The site on this target, an ArsR family transcriptional regulator from Halobacteria, posed a mixed chemical problem. It was crowded with aspartates and glutamates, but between them lay a few arginines, small nonpolar patches and exposed backbone. A binder had to cover that surface without leaving buried charges unpaired.

Target sequence: MATDLRLLTAMGNDTRYELLRRIANAGDGVCVCDLEAAVGVSQSAVSQALSRLYSAGLVTRRKEGSWRYYEPTETAAALLETLDDLRGSRA

Starting nanobody: DVQLVESGGGLVQPGGSLRLSCAASGRISRYYYRGWFRQAPGKAREFVVAINSRGGTYDAVSLEGRFTISRDNAKNTVYLQINSLRPEDTAVYYCASGFAGGRYRVQREENVKYWGQGTLVTVSS

The two are predicted to dock like this:
């Protein structure tokens, strides 16, 4: 279900939305370790949130050495830019 | 609709320096990189350097840091500073912009959405 509801539901959570914003704003992928340090929830909650974003097609992941990095998809960028435009482009 | 216009190409001596400019005529998404590719005679077009909206830069490993990109958001312009020029740097240099989620995607020209027309840099031997 690559529908609007899958995308919006995946974004419609405080932790998942914050993670998505951090990943999209980084510009070069974000190590999972930095994401875990940045949000005030457990490592397992971060892992579950990233899995939900990945399954919805909002992020991709790659392994570099022992670290996993997350990057936004073009779909995620388009959605976030639309939200920015609606709010007067507060980046 | 967005147009990219390069300027600053020309003839230079080996060891010299050159600065290329790329002005954009419209808004480019903040999630798009701005960058440069080049195409030497008889070669495939290859990635040179890119800059993201946060100022992070990526350059091709083989270029040994001789290529520096910067941006001026007020002028909607990116610059490519080329130092220690070599004859093998002779190429048409293309300004480019497109979506990139990370450094590996910025290197792939299939992700480019906007291309400039190109500016020729010739390094005399």
């Amino acid at each position: 279900m690559a529908t609007d509801l899958r995308l919006l539901t995946a974004m419609g959570n405080d932790t998942r939305y914050e993670l998505l914003r951090r990943i999209a704003n980084a510009g070069d992928g974000v190590c999972v370790c930095d994401l875990e340090a940045a949000v005030g929830v457990s490592q397992s909650a971060v892992s579950q949130a990233l899995s939900r974003l990945y399954s919805a097609g909002l992020v991709t992941r790659r392994k570099e050495g022992s670290w996993r990095y997350y990057e936004p998809t073009e779909t995620a960028a388009a959605l976030l830019e639309t939200l920015d435009d609606l709010r007067g482009s507060r980046a | 609709d967005v147009q990219l216009v390069e300027s600053g190409g020309g003839l230079v001596q080996p060891g010299g320096s050159l600065r290329l400019s790329c002005a954009a005529s419209g808004r480019i998404s903040r999630y798009y990189y701005r960058g440069w590719f080049r195409q030497a005679p008889g070669k495939a077009r290859e990635f040179v350097v890119a800059i993201n909206s946060r100022g992070g830069t990526y350059d091709a490993v083989s270029l040994e840091g001789r290529f520096t990109i910067s941006r001026d958001n007020a002028k909607n312009t990116v610059y490519l500073q080329i130092n220690s020029l070599r004859p093998e740097d002779t190429a048409v240099y293309y300004c480019a912009s497109g979506f990139a989620g990370g450094r590996y995607r910025v290197q792939r020209e299939e992700n480019v959405k906007y291309w400039g027309q190109g500016t020729l840099v010739t390094v005399s031997s």

Every structure and outcome here was computed by a model, and none was measured. Residues are numbered sequentially along each chain, not by an antibody scheme.

## Variant 1: Arg27 and Tyr58

Isoleucine in place of Arg27 in CDR1, with asparagine in place of Tyr58 in CDR2, gave a predicted loss. Arg27 had formed salt bridges with the target's Glu81 and Asp85, while Tyr58 had hydrogen-bonded to the backbone of target Gly27 and rested against Asp28. Neither replacement held a steady contact, and their shares of the loss could not be separated.

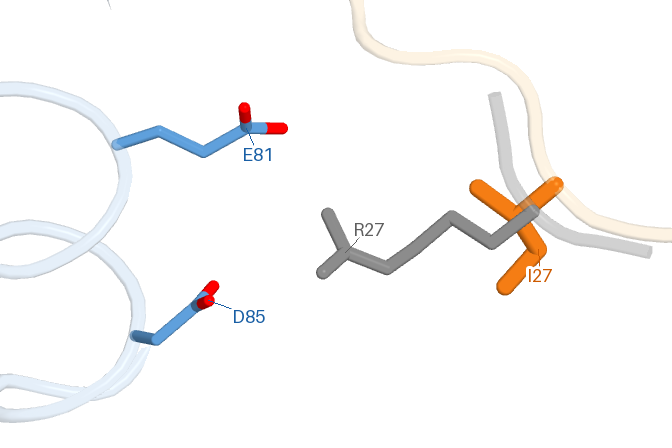
Isoleucine in place of Arg27 near target Glu81 and Asp85, with the old side chain gray, the new one orange and target residues blue. Each close-up shows one of several predicted models, with close polar atoms joined by dashes; the description keeps to bonds found in a majority of the models.

## Variant 2: Phe99

Arginine in place of Phe99, in CDR3, underperformed in silico. The ring had lain against target Pro72, Thr73, Glu74 and Ala77. The variant could not be placed reliably, but a charged group probably suited this partly nonpolar patch poorly, despite the nearby acid.

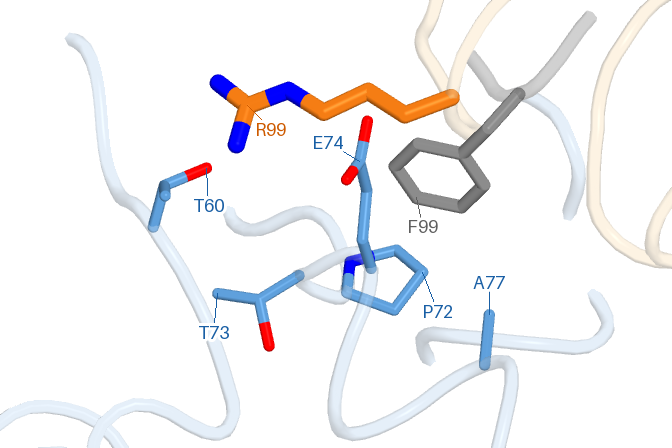
Arginine in place of Phe99, with target Thr60, Pro72, Thr73, Glu74 and Ala77.

## Variant 3: Arg30 and Tyr31

With histidine in place of Arg30 and isoleucine in place of Tyr31, the nanobody scored far below the starting design. In CDR1, Arg30 had paired with target Asp84, and Tyr31 had hydrogen-bonded to target Arg21 while nestling among Ala24, Ala77, Leu80 and Glu81. No trustworthy pose emerged, so the missing charge, the missing phenol ring or both may have been responsible.

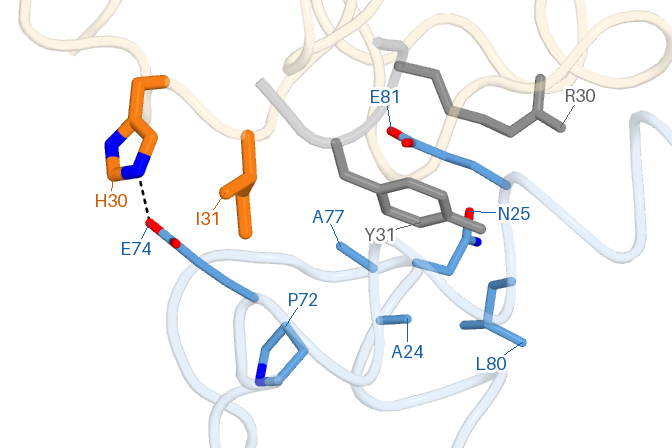
Histidine in place of Arg30 and isoleucine in place of Tyr31, near target residues including Ala24, Ala77, Leu80 and Glu81.

## Variant 4: Arg27 and Tyr58

Proline in place of Arg27, combined with asparagine in place of Tyr58, was predicted to be deleterious. Proline cannot reproduce arginine's salt bridges, and asparagine has less reach than tyrosine toward the target's Gly27 and Asp28. Either explanation remained tentative because the pose was uncertain.

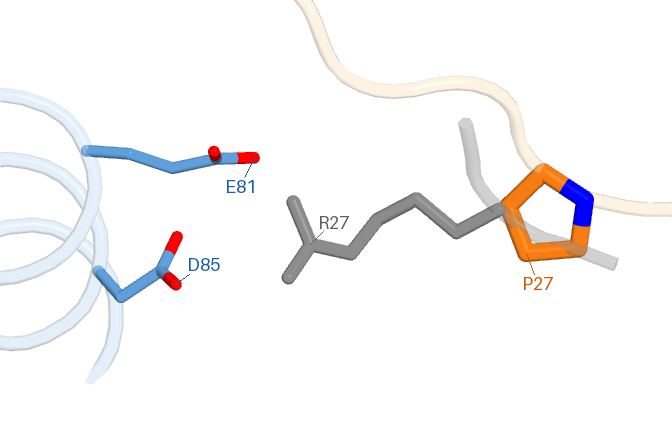
Proline in place of Arg27, beside target Glu81 and Asp85.

## Variant 5: Tyr31

Aspartate in place of Tyr31 produced a large predicted loss by itself. The model settled on no dependable pose. Plausibly, the change both removed the ring that covered target Ala24, Ala77 and Leu80 and brought a negative charge toward target Glu81 and Asp84.

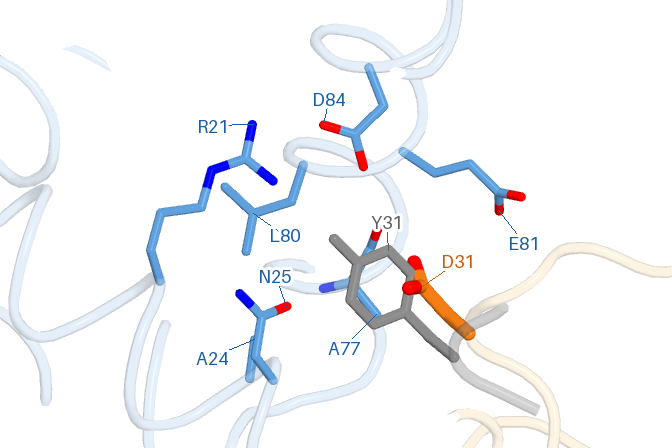
Aspartate in place of Tyr31, laid onto the earlier pose, with target Arg21, Ala24, Ala77, Leu80, Glu81 and Asp84.

## Variant 6: Ser29 and Gly101

Histidine in place of Ser29 and leucine in place of Gly101 made binding far less likely, by the model. Ser29 in CDR1 had hydrogen-bonded to target Glu81, whereas Gly101 in CDR3 had only grazed target Glu71 and Pro72. Both changes added bulk, but without a reliable pose the contacts could not explain the result.

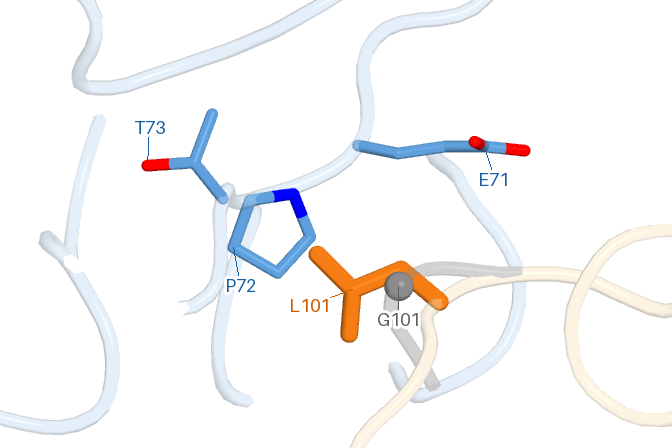
Leucine in place of Gly101, laid onto the earlier pose, near target Glu71, Pro72 and Thr73.

## Variant 7: Arg27 and Tyr58

Phenylalanine in place of Arg27, together with aspartate in place of Tyr58, scored far below the starting design. The pair removed a partner for target Glu81 and Asp85 and put an acid at the position that had faced target Asp28. Poorer charge matching was a reasonable inference, though the binding geometry was unresolved.

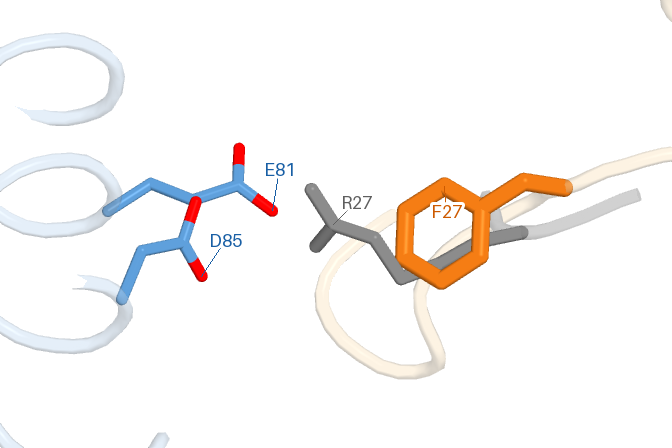
Phenylalanine in place of Arg27, laid onto the earlier pose, with target Glu81 and Asp85.

## Variant 8: Tyr31 and Gly102

Serine in place of Tyr31, with alanine in place of Gly102 in CDR3, underperformed in silico. Alanine packed against target Asp28 and Glu71, which glycine had hardly reached, but serine merely brushed target Ala77 and Glu81. The pose shifted: binder Arg30 switched from target Asp84 to Glu81, and binder Arg54 lost contacts with target Asn25 and Ala26. Removing the tyrosine may have unseated CDR1.

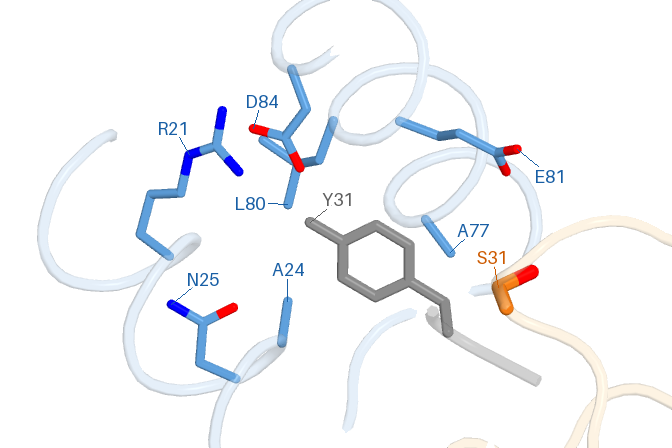
Serine in place of Tyr31, among target Arg21, Ala24, Ala77, Leu80 and Glu81.

## Variant 9: Ser29 and Tyr58

Threonine in place of Ser29 and arginine in place of Tyr58 were together predicted to be neutral. Threonine preserved the hydrogen bond to target Glu81. Arginine traded tyrosine's packing and backbone hydrogen bond for a salt bridge with target Asp28. CDR3 also picked up contacts, but with no net advantage the changes were not kept.

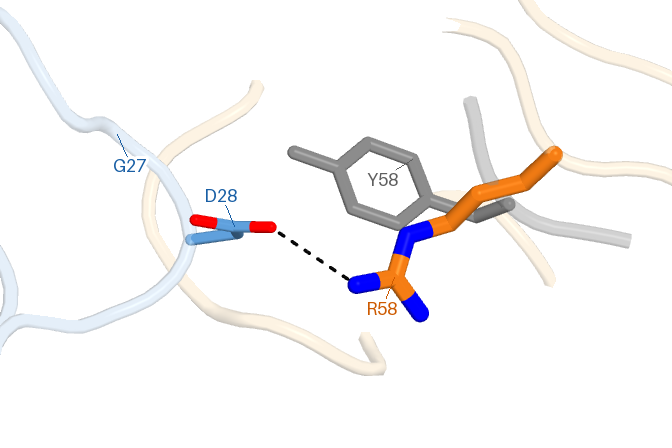
Arginine in place of Tyr58, next to target Gly27 and Asp28.

## Variant 10: Arg27

Histidine in place of Arg27 scored about level with the starting design and was not adopted. A hydrogen bond to target Glu81 replaced the salt bridges with Glu81 and Asp85, suggesting that a polar contact could suffice here without a full positive charge.

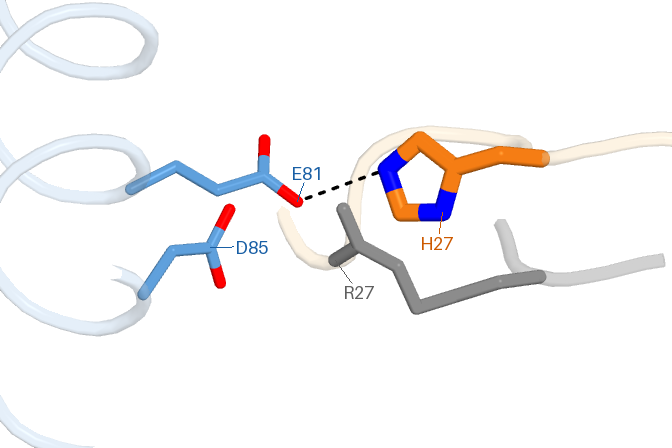
Histidine in place of Arg27, with target Glu81 and Asp85.

## Variant 11: Gly101

Lysine in place of Gly101 made little predicted difference. Reaching much farther than glycine, it hydrogen-bonded to the backbone of target Ala24 and Ala26 and lay against Asp28, Glu71 and Pro72. Binder Arg103, however, lost its salt bridge with target Asp28, perhaps offsetting those additions. Glycine stayed.

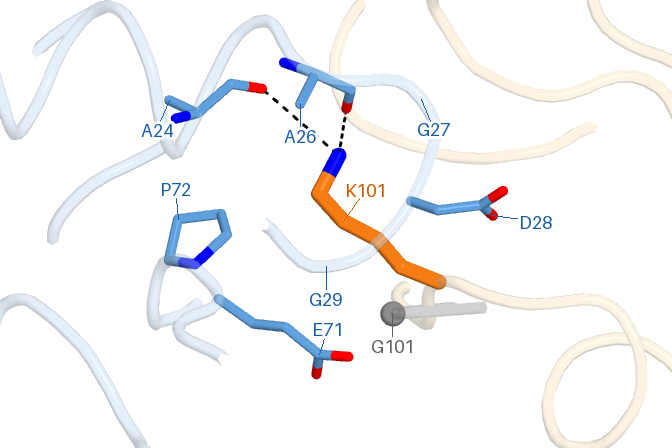
Lysine in place of Gly101, with the old binder laid onto the new pose, near target Ala24, Ala26, Asp28, Glu71 and Pro72.

## Variant 12: Tyr32

Leucine in place of Tyr32, in CDR1, was predicted to be strongly deleterious and left no convincing pose. The tyrosine had made only glancing contact with target Glu74, too little to explain the result. Its ring may have supported the shape of the binding loops.

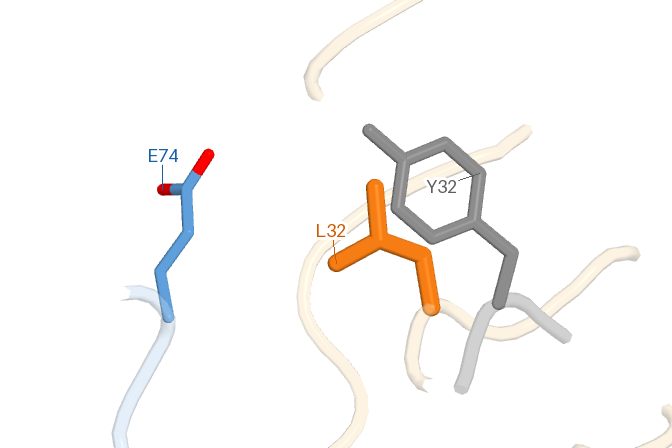
Leucine in place of Tyr32, near target Glu74.

## Variant 13: Arg103

Leucine in place of Arg103, in CDR3, outperformed the starting design in silico. Arginine had formed salt bridges with target Asp28 and Glu64, but had also sat close to target Arg62. Leucine retained the packing and backbone hydrogen bond with Asp28, although binder Tyr58 stopped packing there. Relief of repulsion between the arginines may have outweighed the lost salt bridges. This variant became the working design.

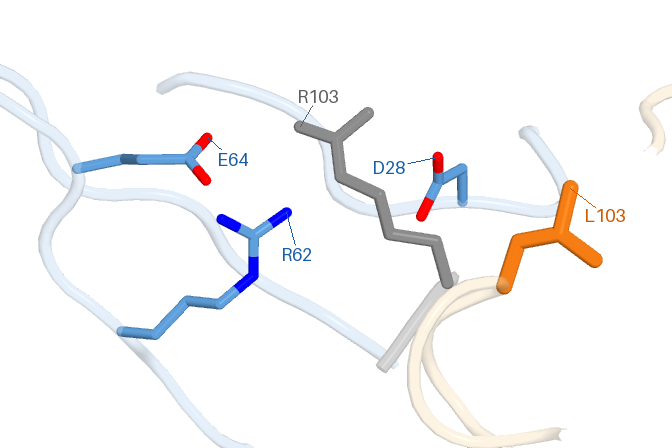
Leucine in place of Arg103, with target Asp28, Arg62 and Glu64.

## Variant 14: Ser29

Lysine in place of Ser29 scored below the working design. It gave up serine's hydrogen bond to target Glu81 and found no stable partner. Binder Arg27 also lost its salt bridge with target Asp85, and binder Arg30 moved from target Asp84 to Glu81. A long cation apparently disturbed an arrangement that a small hydroxyl fitted.

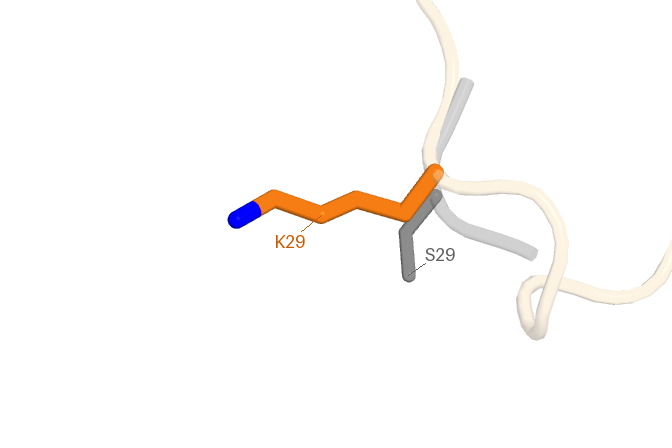
Lysine in place of Ser29, with the old binder laid onto the new pose and no target residue close enough to draw.

## Variant 15: Phe99

Leucine in place of Phe99 brought a predicted gain and joined Leu103 in the working design. It still packed against target Pro72, Thr73 and Glu74, though no longer Ala77. Binder Tyr31, Tyr32 and Tyr58 gained contacts with target Arg21, Glu74 and Gly27, respectively, while binder Arg54 and Leu103 lost hydrogen bonds. A smaller side chain that remained nonpolar may have let the neighboring loops settle better.

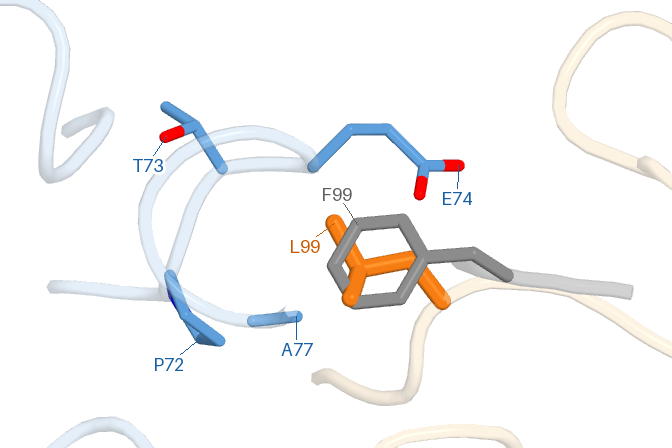
Leucine in place of Phe99, with target Pro72, Thr73, Glu74 and Ala77.

## Variant 16: Tyr58

With leucine in place of Tyr58, binding was about as likely as before, by the model. Tyrosine had hydrogen-bonded to target Gly27 and Asp28 and packed against the latter, whereas leucine made no lasting contact. Those interactions therefore seemed dispensable, although the working design kept tyrosine.

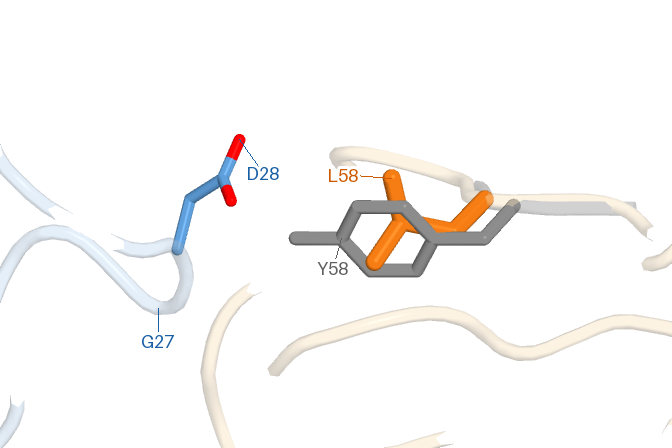
Leucine in place of Tyr58, beside target Gly27 and Asp28.

## Variant 17: Gly56 and Tyr104

Serine in place of Gly56 in CDR2, plus lysine in place of Tyr104 in CDR3, came out neutral in silico. Neither glycine nor serine engaged the target steadily. At position 104, packing moved from target Arg62 to Glu64, a sensible neighbor for lysine, but the pair was not carried forward.

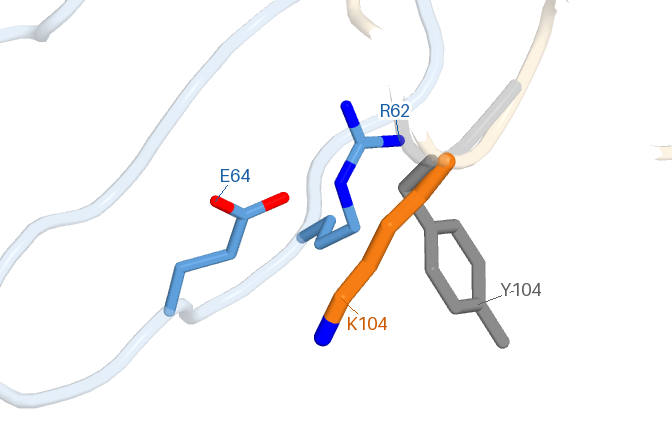
Lysine in place of Tyr104, with target Arg62 and Glu64.

## Variant 18: Arg54 and Tyr104

Proline in place of Arg54 in CDR2, with lysine in place of Tyr104, scored above the working design, and both were kept. Arginine had leaned on target Ala26, while proline only skimmed Asn25, Ala26 and Gly27. Lysine again exchanged target Arg62 for Glu64. Its earlier neutral pairing hinted that proline contributed, perhaps by stiffening CDR2, but proline was never tested alone and the contacts did not explain the gain.

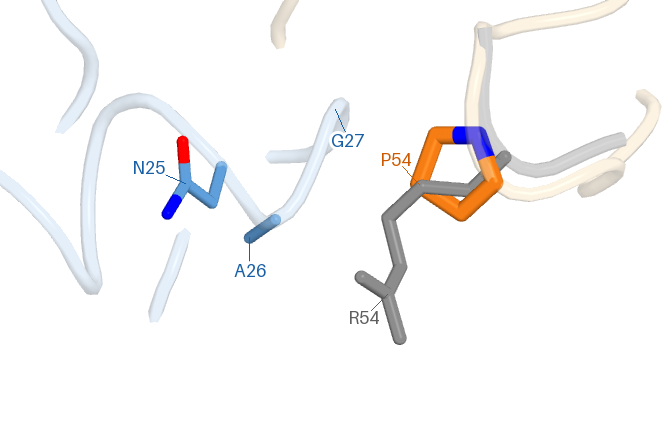
Proline in place of Arg54, near target Asn25, Ala26 and Gly27.

## What the predictions favored

The best design carried Pro54, Leu99, Leu103 and Lys104. It scored far above the start, with a confidently predicted interface.

Final sequence: DVQLVESGGGLVQPGGSLRLSCAASGRISRYYYRGWFRQAPGKAREFVVAINSPGGTYDAVSLEGRFTISRDNAKNTVYLQINSLRPEDTAVYYCASGLAGGLKRVQREENVKYWGQGTLVTVSS

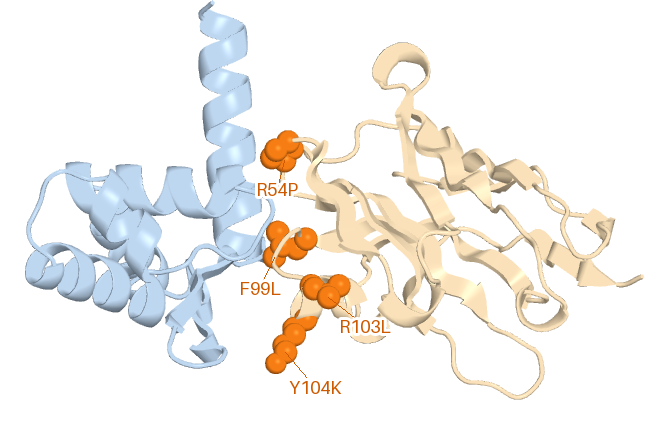
The whole final complex, with the target pale blue, the binder pale orange and side chains that differ from the start as orange spheres.

Against the target's acidic helix, the predictions favored keeping CDR1 intact: arginine or histidine at 27, a small hydroxyl at 29, Arg30 facing target Asp84, and tyrosines at 31 and 32. In CDR3 they preferred leucine at 99, against target Pro72 through Glu74, and at 103, where arginine had met a like charge. Binder Lys104 packed against target Glu64, and binder Arg105, never varied, engaged target Thr60, Glu71 and Pro72. CDR2 appeared more permissive, accepting leucine or arginine at 58 and favoring Pro54 alongside Lys104.

The predictions argued against stripping the CDR1 rings, placing acids opposite target acids, and adding positive charge simply because the target is acidic. Lysine at 29 and arginine at 99 both gave predicted losses, so each charge had to suit its immediate neighbors.